Interviewer: A methionine forms the free tip of our target, the Act minimal PKS acyl carrier protein from Actinomycetes, and sits in the site facing an antibody Fv.

The target sequence is: MITLTITDFGRIVESCVGTGNVAALDTAALDTEFADLGIDSLAVYEIVTRLQDELGVRISDDEIERLTTPRALIAFVNEGLAADV

The starting antibody is: VH: QVQLQESGPGLVEPSGTLSLTCAVSGGSIESGDVFTWVRQTPGTGLEWIGEILSDGKTAYNPSLKSRVTISVDKSKNQFSLKLSSVIAADTAAYYCARAYQLDPEELYWGQGTLVTVSS VL: DIQMTQSPSSLSASVGDRVSITCRASQNIPGFLNWYQQKPGKAPKLLINAASSLLSGVPSRVSGSGSGTDFTLTISSLQSEDFATYYCQQYKRNPLTFGQGTKVEIK

How do the two meet?

Designer: Every structure and every effect on binding here is computed, not measured in a laboratory. Numbering runs sequentially along each chain. In the starting model, heavy-chain CDR-H2 meets the target's M1, CDR-H3 reaches the target's I6, L30, R71 and I74, and the light chain covers the target's D8, E54 and L55. Each step is compared with the running best.

Interviewer: We begin with heavy-chain E51F. What happens?

Designer: It ranks worse than the start. The glutamate lies against the target's M1 and hydrogen-bonds to its backbone, which phenylalanine's side chain cannot do. The variant has no reliable pose, so the cause stays uncertain.

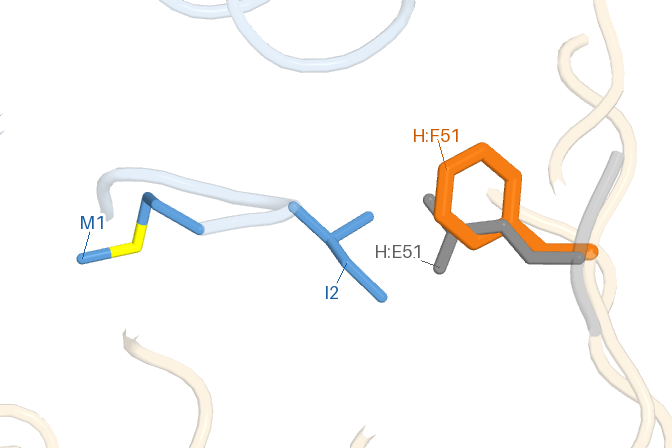
Heavy-chain E51F near the target's M1 and I2, with the old side chain gray, the new one orange and target residues blue. Only one of the repeated predictions is pictured each time, with dashes for its possible hydrogen bonds; a bond that most other predictions lack is treated as absent in the text.

Interviewer: What about heavy-chain D55S + light-chain L96A?

Designer: Predicted binding is greatly improved, and this becomes the running best. Heavy-chain D55 has no steady partner, while serine grazes the target's E79, perhaps sparing it a nearby negative charge. Light-chain position 96 shifts from the target's I2 to M1, which heavy-chain T36 and W48 now also contact. The smaller alanine may make room for the target's tip, but neither mutation can be credited alone.

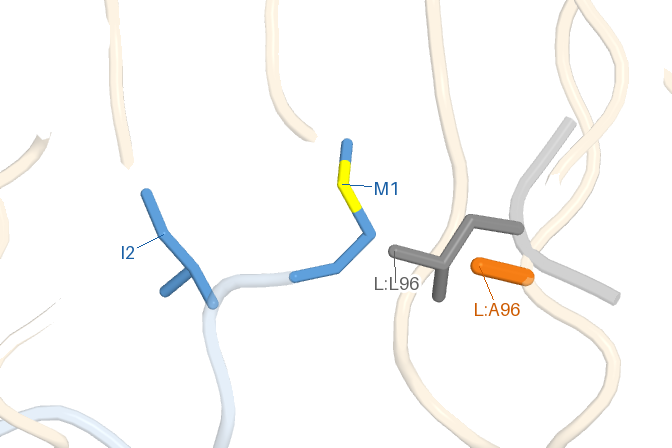
Light-chain L96A beside the target's M1 and I2.

Interviewer: And light-chain Y91M?

Designer: That ranks worse. The tyrosine rests against the target's I2, T3 and D8 and hydrogen-bonds to D8. Methionine contacts M1 instead. Losing both the ring and its hydroxyl probably leaves that aspartate less well served.

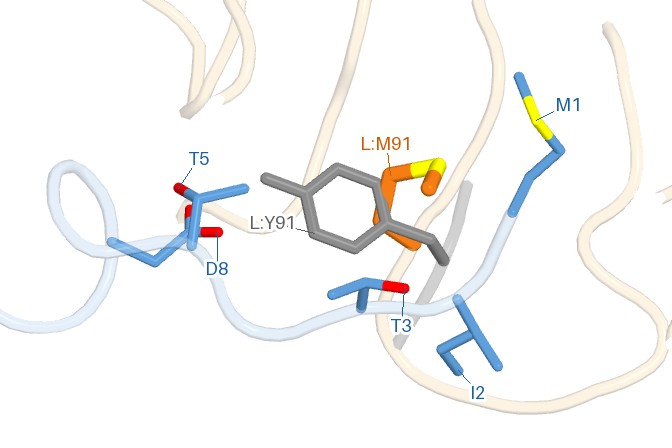
Light-chain Y91M with the target's M1, I2, T3, T5 and D8.

Interviewer: How does heavy-chain E51L + K57Y fare?

Designer: It is expected to reduce affinity sharply. Heavy-chain E51 bonds to the backbone of the target's M1, and heavy-chain K57 forms a salt bridge with the target's E79. Both charges go, and with no dependable pose, I cannot say which loss matters more.

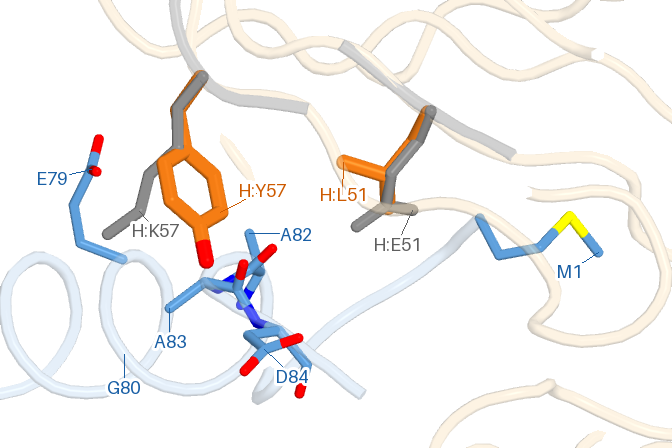
Heavy-chain E51L + K57Y laid onto the earlier pose, near the target's M1, E79, A82 and A83.

Interviewer: Next comes heavy-chain A99Y + Q101E.

Designer: Predicted binding is essentially unchanged, so the running best stays. The tyrosine spreads over the target's M1, T3 and T5, and the glutamate trades a hydrogen bond with the target's N78 for a salt bridge with R71. However, heavy-chain T36 and E51 lose their bonds to the target's M1 backbone. Gains and losses may cancel.

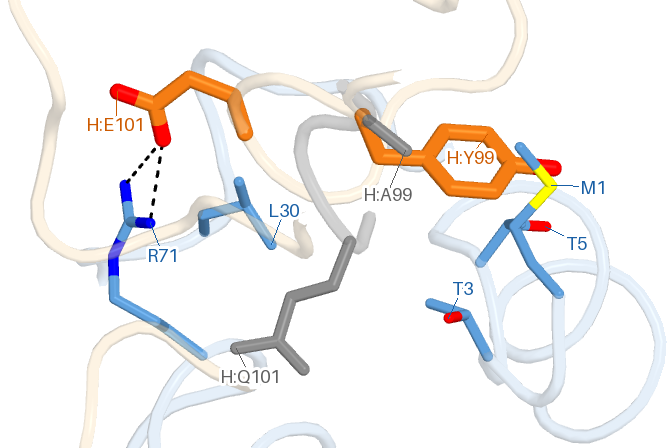
Heavy-chain A99Y + Q101E, with the old binder laid onto the new pose, near the target's M1, T3, T5 and R71.

Interviewer: What of heavy-chain S55D + Y60F + L107F + light-chain S53D?

Designer: The combination ranks far worse. Heavy-chain L107 contacts the target's I2, while the other original residues only skim the target. Restoring aspartate near the target's E79 could be unfavorable, but the model settles on no trustworthy arrangement, and no mutation can be singled out.

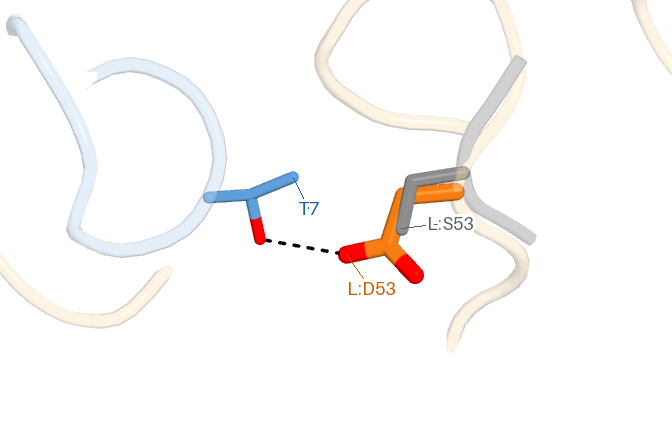
Light-chain S53D beside the target's T7.

Interviewer: What does light-chain F32Y do?

Designer: It is expected to enhance affinity, and it is carried forward. The ring still lies against the target's D8, E54 and L55, and the tyrosine adds hydrogen bonds to R11 and E54. A hydroxyl can both donate and accept such bonds, which plausibly suits this patch of opposite charges.

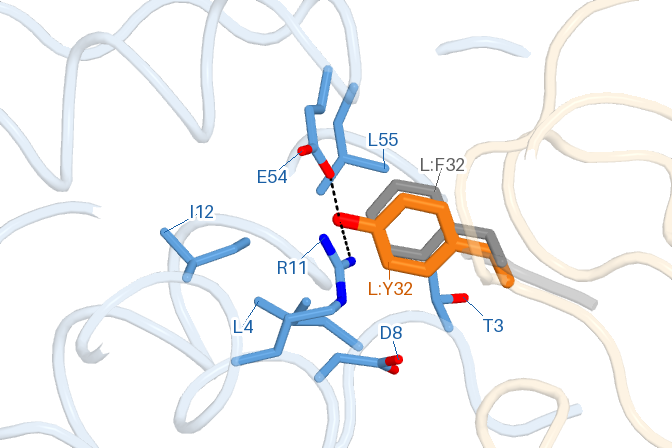
Light-chain F32Y among the target's D8, R11, E54 and L55.

Interviewer: And heavy-chain T58A?

Designer: Predicted binding is reduced. Threonine and alanine both merely brush the target's A82, so the contacts do not explain it.

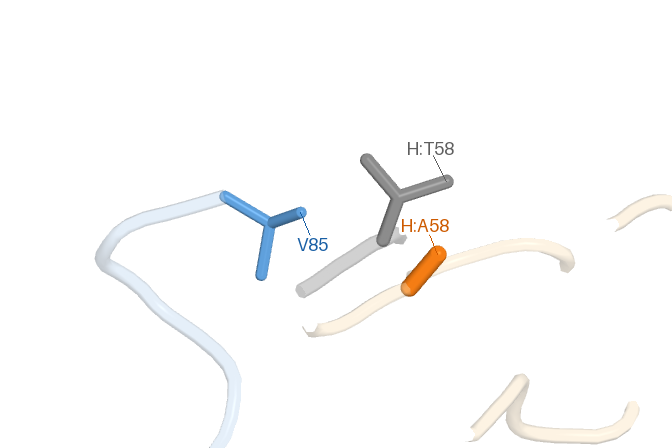
Heavy-chain T58A near the target's V85.

Interviewer: Then we have heavy-chain T58A + Y100D + L102I + light-chain P30Y.

Designer: This ranks far better and becomes the running best. Heavy-chain I102 keeps leucine's backbone hydrogen bond with the target's I6 and its packing against R71 and I74, and also fits against I6 and L30. Its branched shape may suit that largely hydrophobic patch. Light-chain Y30 contacts the target's E54, as proline does, heavy-chain position 100 has no steady partner either way, and heavy-chain A58 remains peripheral. The credit belongs to the set, even though T58A ranks worse alone.

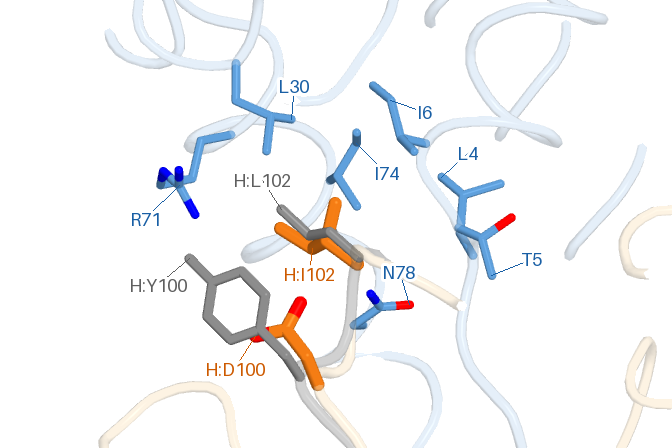
Heavy-chain L102I + Y100D with the target's I6, L30, R71 and I74.

Interviewer: How about heavy-chain S55A + light-chain Y30E?

Designer: It ranks about level, and we keep the running best. Heavy-chain S55 by now hydrogen-bonds to the target's E79, and alanine gives that up. The light-chain glutamate sits against the target's E54 despite their matching charges. Both look unfavorable on paper, so these positions seem fairly forgiving.

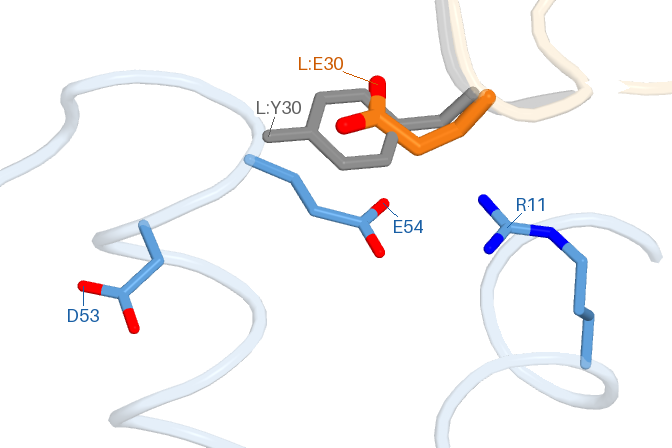
Light-chain Y30E near the target's R11, D53 and E54.

Interviewer: What comes of heavy-chain E51K + I102T + light-chain G31K + A50V?

Designer: Predicted binding is severely reduced. The mutations reverse a charge beside the target's M1 and I2, put a smaller, polar residue in the patch around I6, and add bulk near T7, D8 and R11. Any of these could hurt, and there is no credible pose to tell them apart.

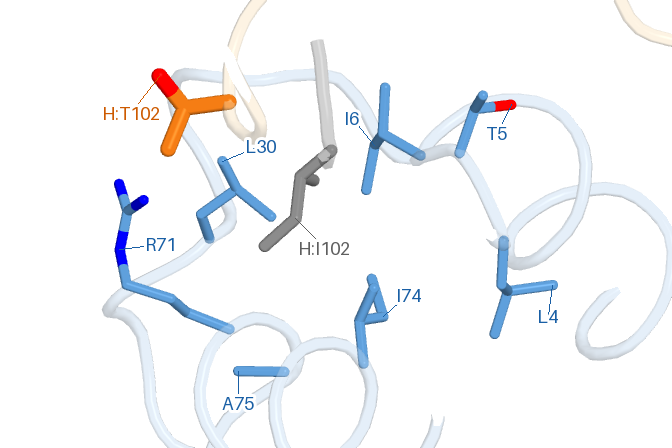
Heavy-chain I102T laid onto the earlier pose, among the target's I6, L30, R71 and I74.

Interviewer: And light-chain Y30H + Y91N?

Designer: The pair ranks worse. Histidine keeps the contact with the target's E54. Asparagine bonds to the backbone of the target's I2 and T3 but gives up D8, and heavy-chain E51 and Q101 lose their bonds to that same stretch. As with methionine at light-chain position 91, losing D8 is a plausible cost, though here a second mutation is involved.

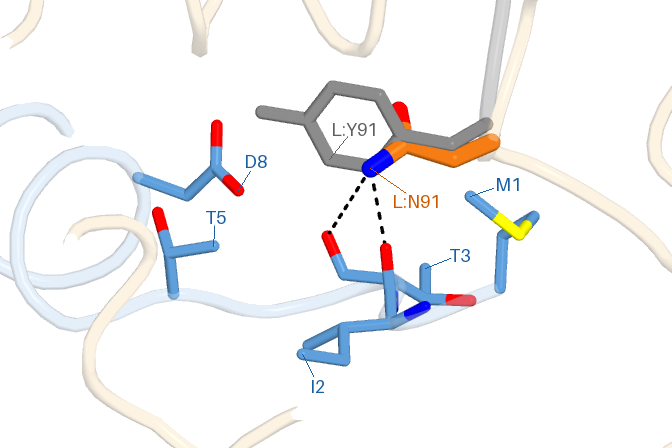
Light-chain Y91N with the target's I2, T3 and D8.

Interviewer: Where does light-chain Y30W + R93K land?

Designer: Predicted binding is about unchanged, so it is not adopted. Tryptophan leans on the target's E54 just as tyrosine does, and lysine, like arginine, only grazes the target's I2. The larger ring finds no new partner.

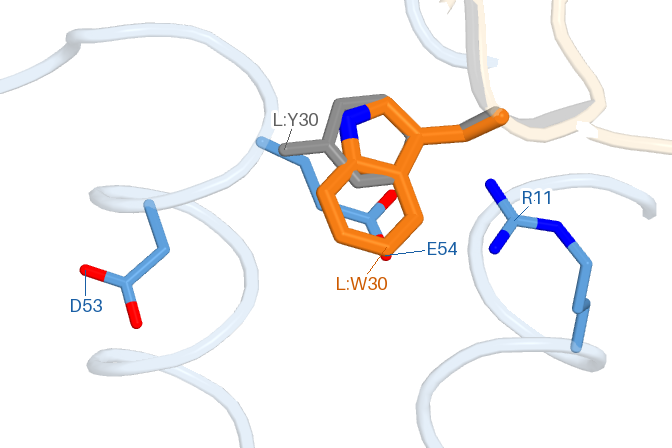
Light-chain Y30W beside the target's R11, D53 and E54.

Interviewer: Now heavy-chain T36L + S55D + Y60M + light-chain S53T.

Designer: That is expected to reduce affinity. Heavy-chain L36 and light-chain T53 fit more closely against the target's M1 and T7, respectively. But heavy-chain position 55 and its neighbor L53 lose the target's E79, heavy-chain M60 has no steady contact, and heavy-chain E51 loses its bond to the target's I2. Since alanine at 55 seems tolerated, I suspect aspartate's charge more than the missing serine bond, though nothing isolates it.

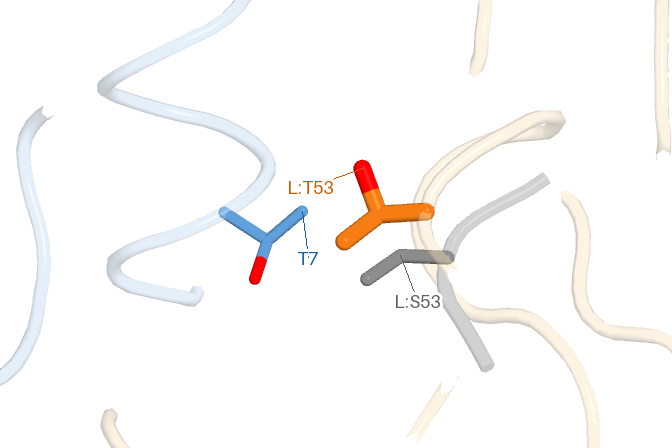
Light-chain S53T next to the target's T7.

Interviewer: What is the result for heavy-chain I102R + light-chain Y30F?

Designer: It ranks much worse. Arginine keeps the backbone bond with the target's I6 but no longer packs against that residue, and it brings a positive charge close to the target's R71. Phenylalanine preserves the contact with the target's E54. Because light-chain position 30 appears tolerant, the arginine is the likelier cause.

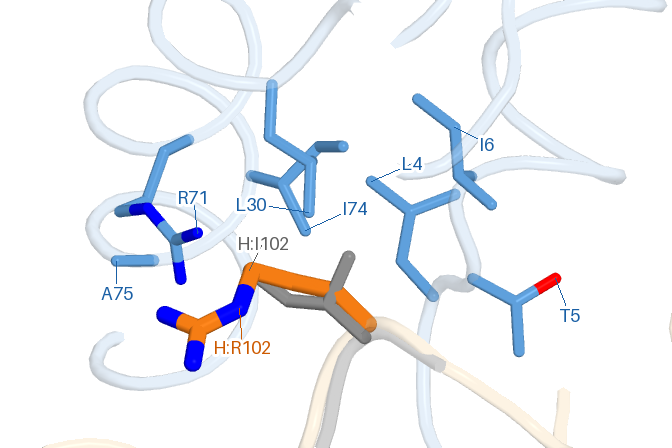
Heavy-chain I102R among the target's I6, L30, R71 and I74.

Interviewer: What does heavy-chain E51F do on the current running best?

Designer: This time predicted binding is roughly unchanged, and glutamate stays. The ring gives up the target's M1 and the bond to I2's backbone, but nestles against I2 and A82, while heavy-chain K57 gains contacts along the target's A82 to D84. These may compensate. The same mutation ranks worse in the starting design, so its effect depends on its surroundings.

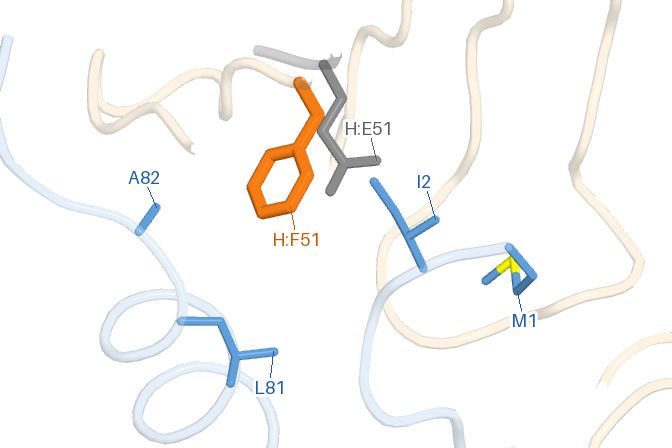
Heavy-chain E51F with the target's M1, I2, L81 and A82.

Interviewer: And light-chain Y30K + Y32L?

Designer: Affinity is expected to be greatly reduced. Lysine still touches the target's E54, but forms no salt bridge. Leucine retains only the target's D8, losing the packing on L4, E54 and L55 and the hydrogen bonds to R11 and E54. New bonds from light-chain A50 and S52 to the target's R11 apparently cannot make up for it. Losing the tyrosine at 32 is the more probable cause.

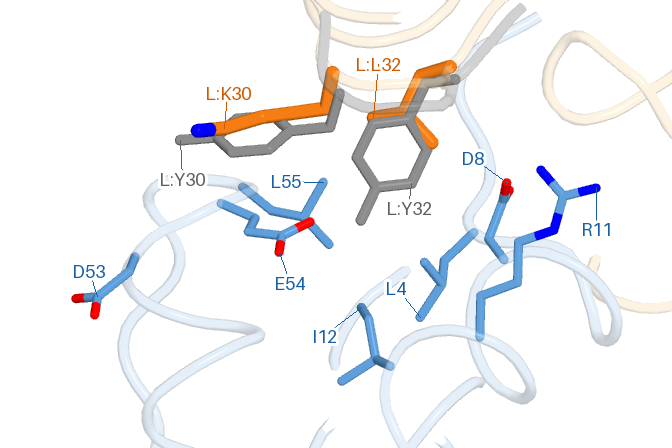
Light-chain Y30K + Y32L near the target's L4, D8, R11, E54 and L55.

Interviewer: Which design comes out best overall?

Designer: The one carrying heavy-chain D55S + T58A + Y100D + L102I and light-chain P30Y + F32Y + L96A. It ranks far better than the start, and its interface is predicted with confidence.

Its sequence is: VH: QVQLQESGPGLVEPSGTLSLTCAVSGGSIESGDVFTWVRQTPGTGLEWIGEILSSGKAAYNPSLKSRVTISVDKSKNQFSLKLSSVIAADTAAYYCARADQIDPEELYWGQGTLVTVSS VL: DIQMTQSPSSLSASVGDRVSITCRASQNIYGYLNWYQQKPGKAPKLLINAASSLLSGVPSRVSGSGSGTDFTLTISSLQSEDFATYYCQQYKRNPATFGQGTKVEIK

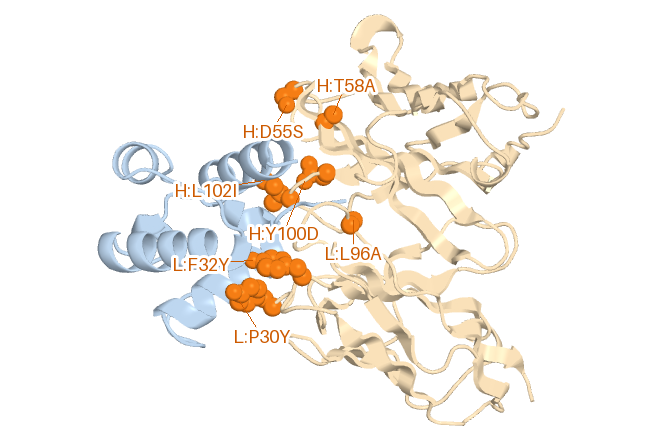
The whole final complex, with the target pale blue, the binder pale orange and side chains that differ from the start as orange spheres.

Interviewer: So what does this target want from a binder?

Designer: The predictions favor tyrosines at light-chain positions 32 and 91, the first linking the target's R11 and E54, the second bonding to D8. These have the clearest support, since each is varied alone. At heavy-chain position 102, the models favor a branched hydrophobic residue against the target's I6, L30, R71 and I74, with its backbone bonded to I6.

Around the target's M1 and I2, the best design has a small alanine at light-chain position 96 and glutamate at heavy-chain position 51, where phenylalanine is tolerated in one setting. Facing the target's E79, heavy-chain position 55 seems to prefer something small and uncharged. Light-chain position 30 appears to accept varied side chains.

The predictions argue against removing either key tyrosine and, on evidence from combined mutations, against aspartate at heavy-chain position 55 or a polar or positive side chain at heavy-chain position 102.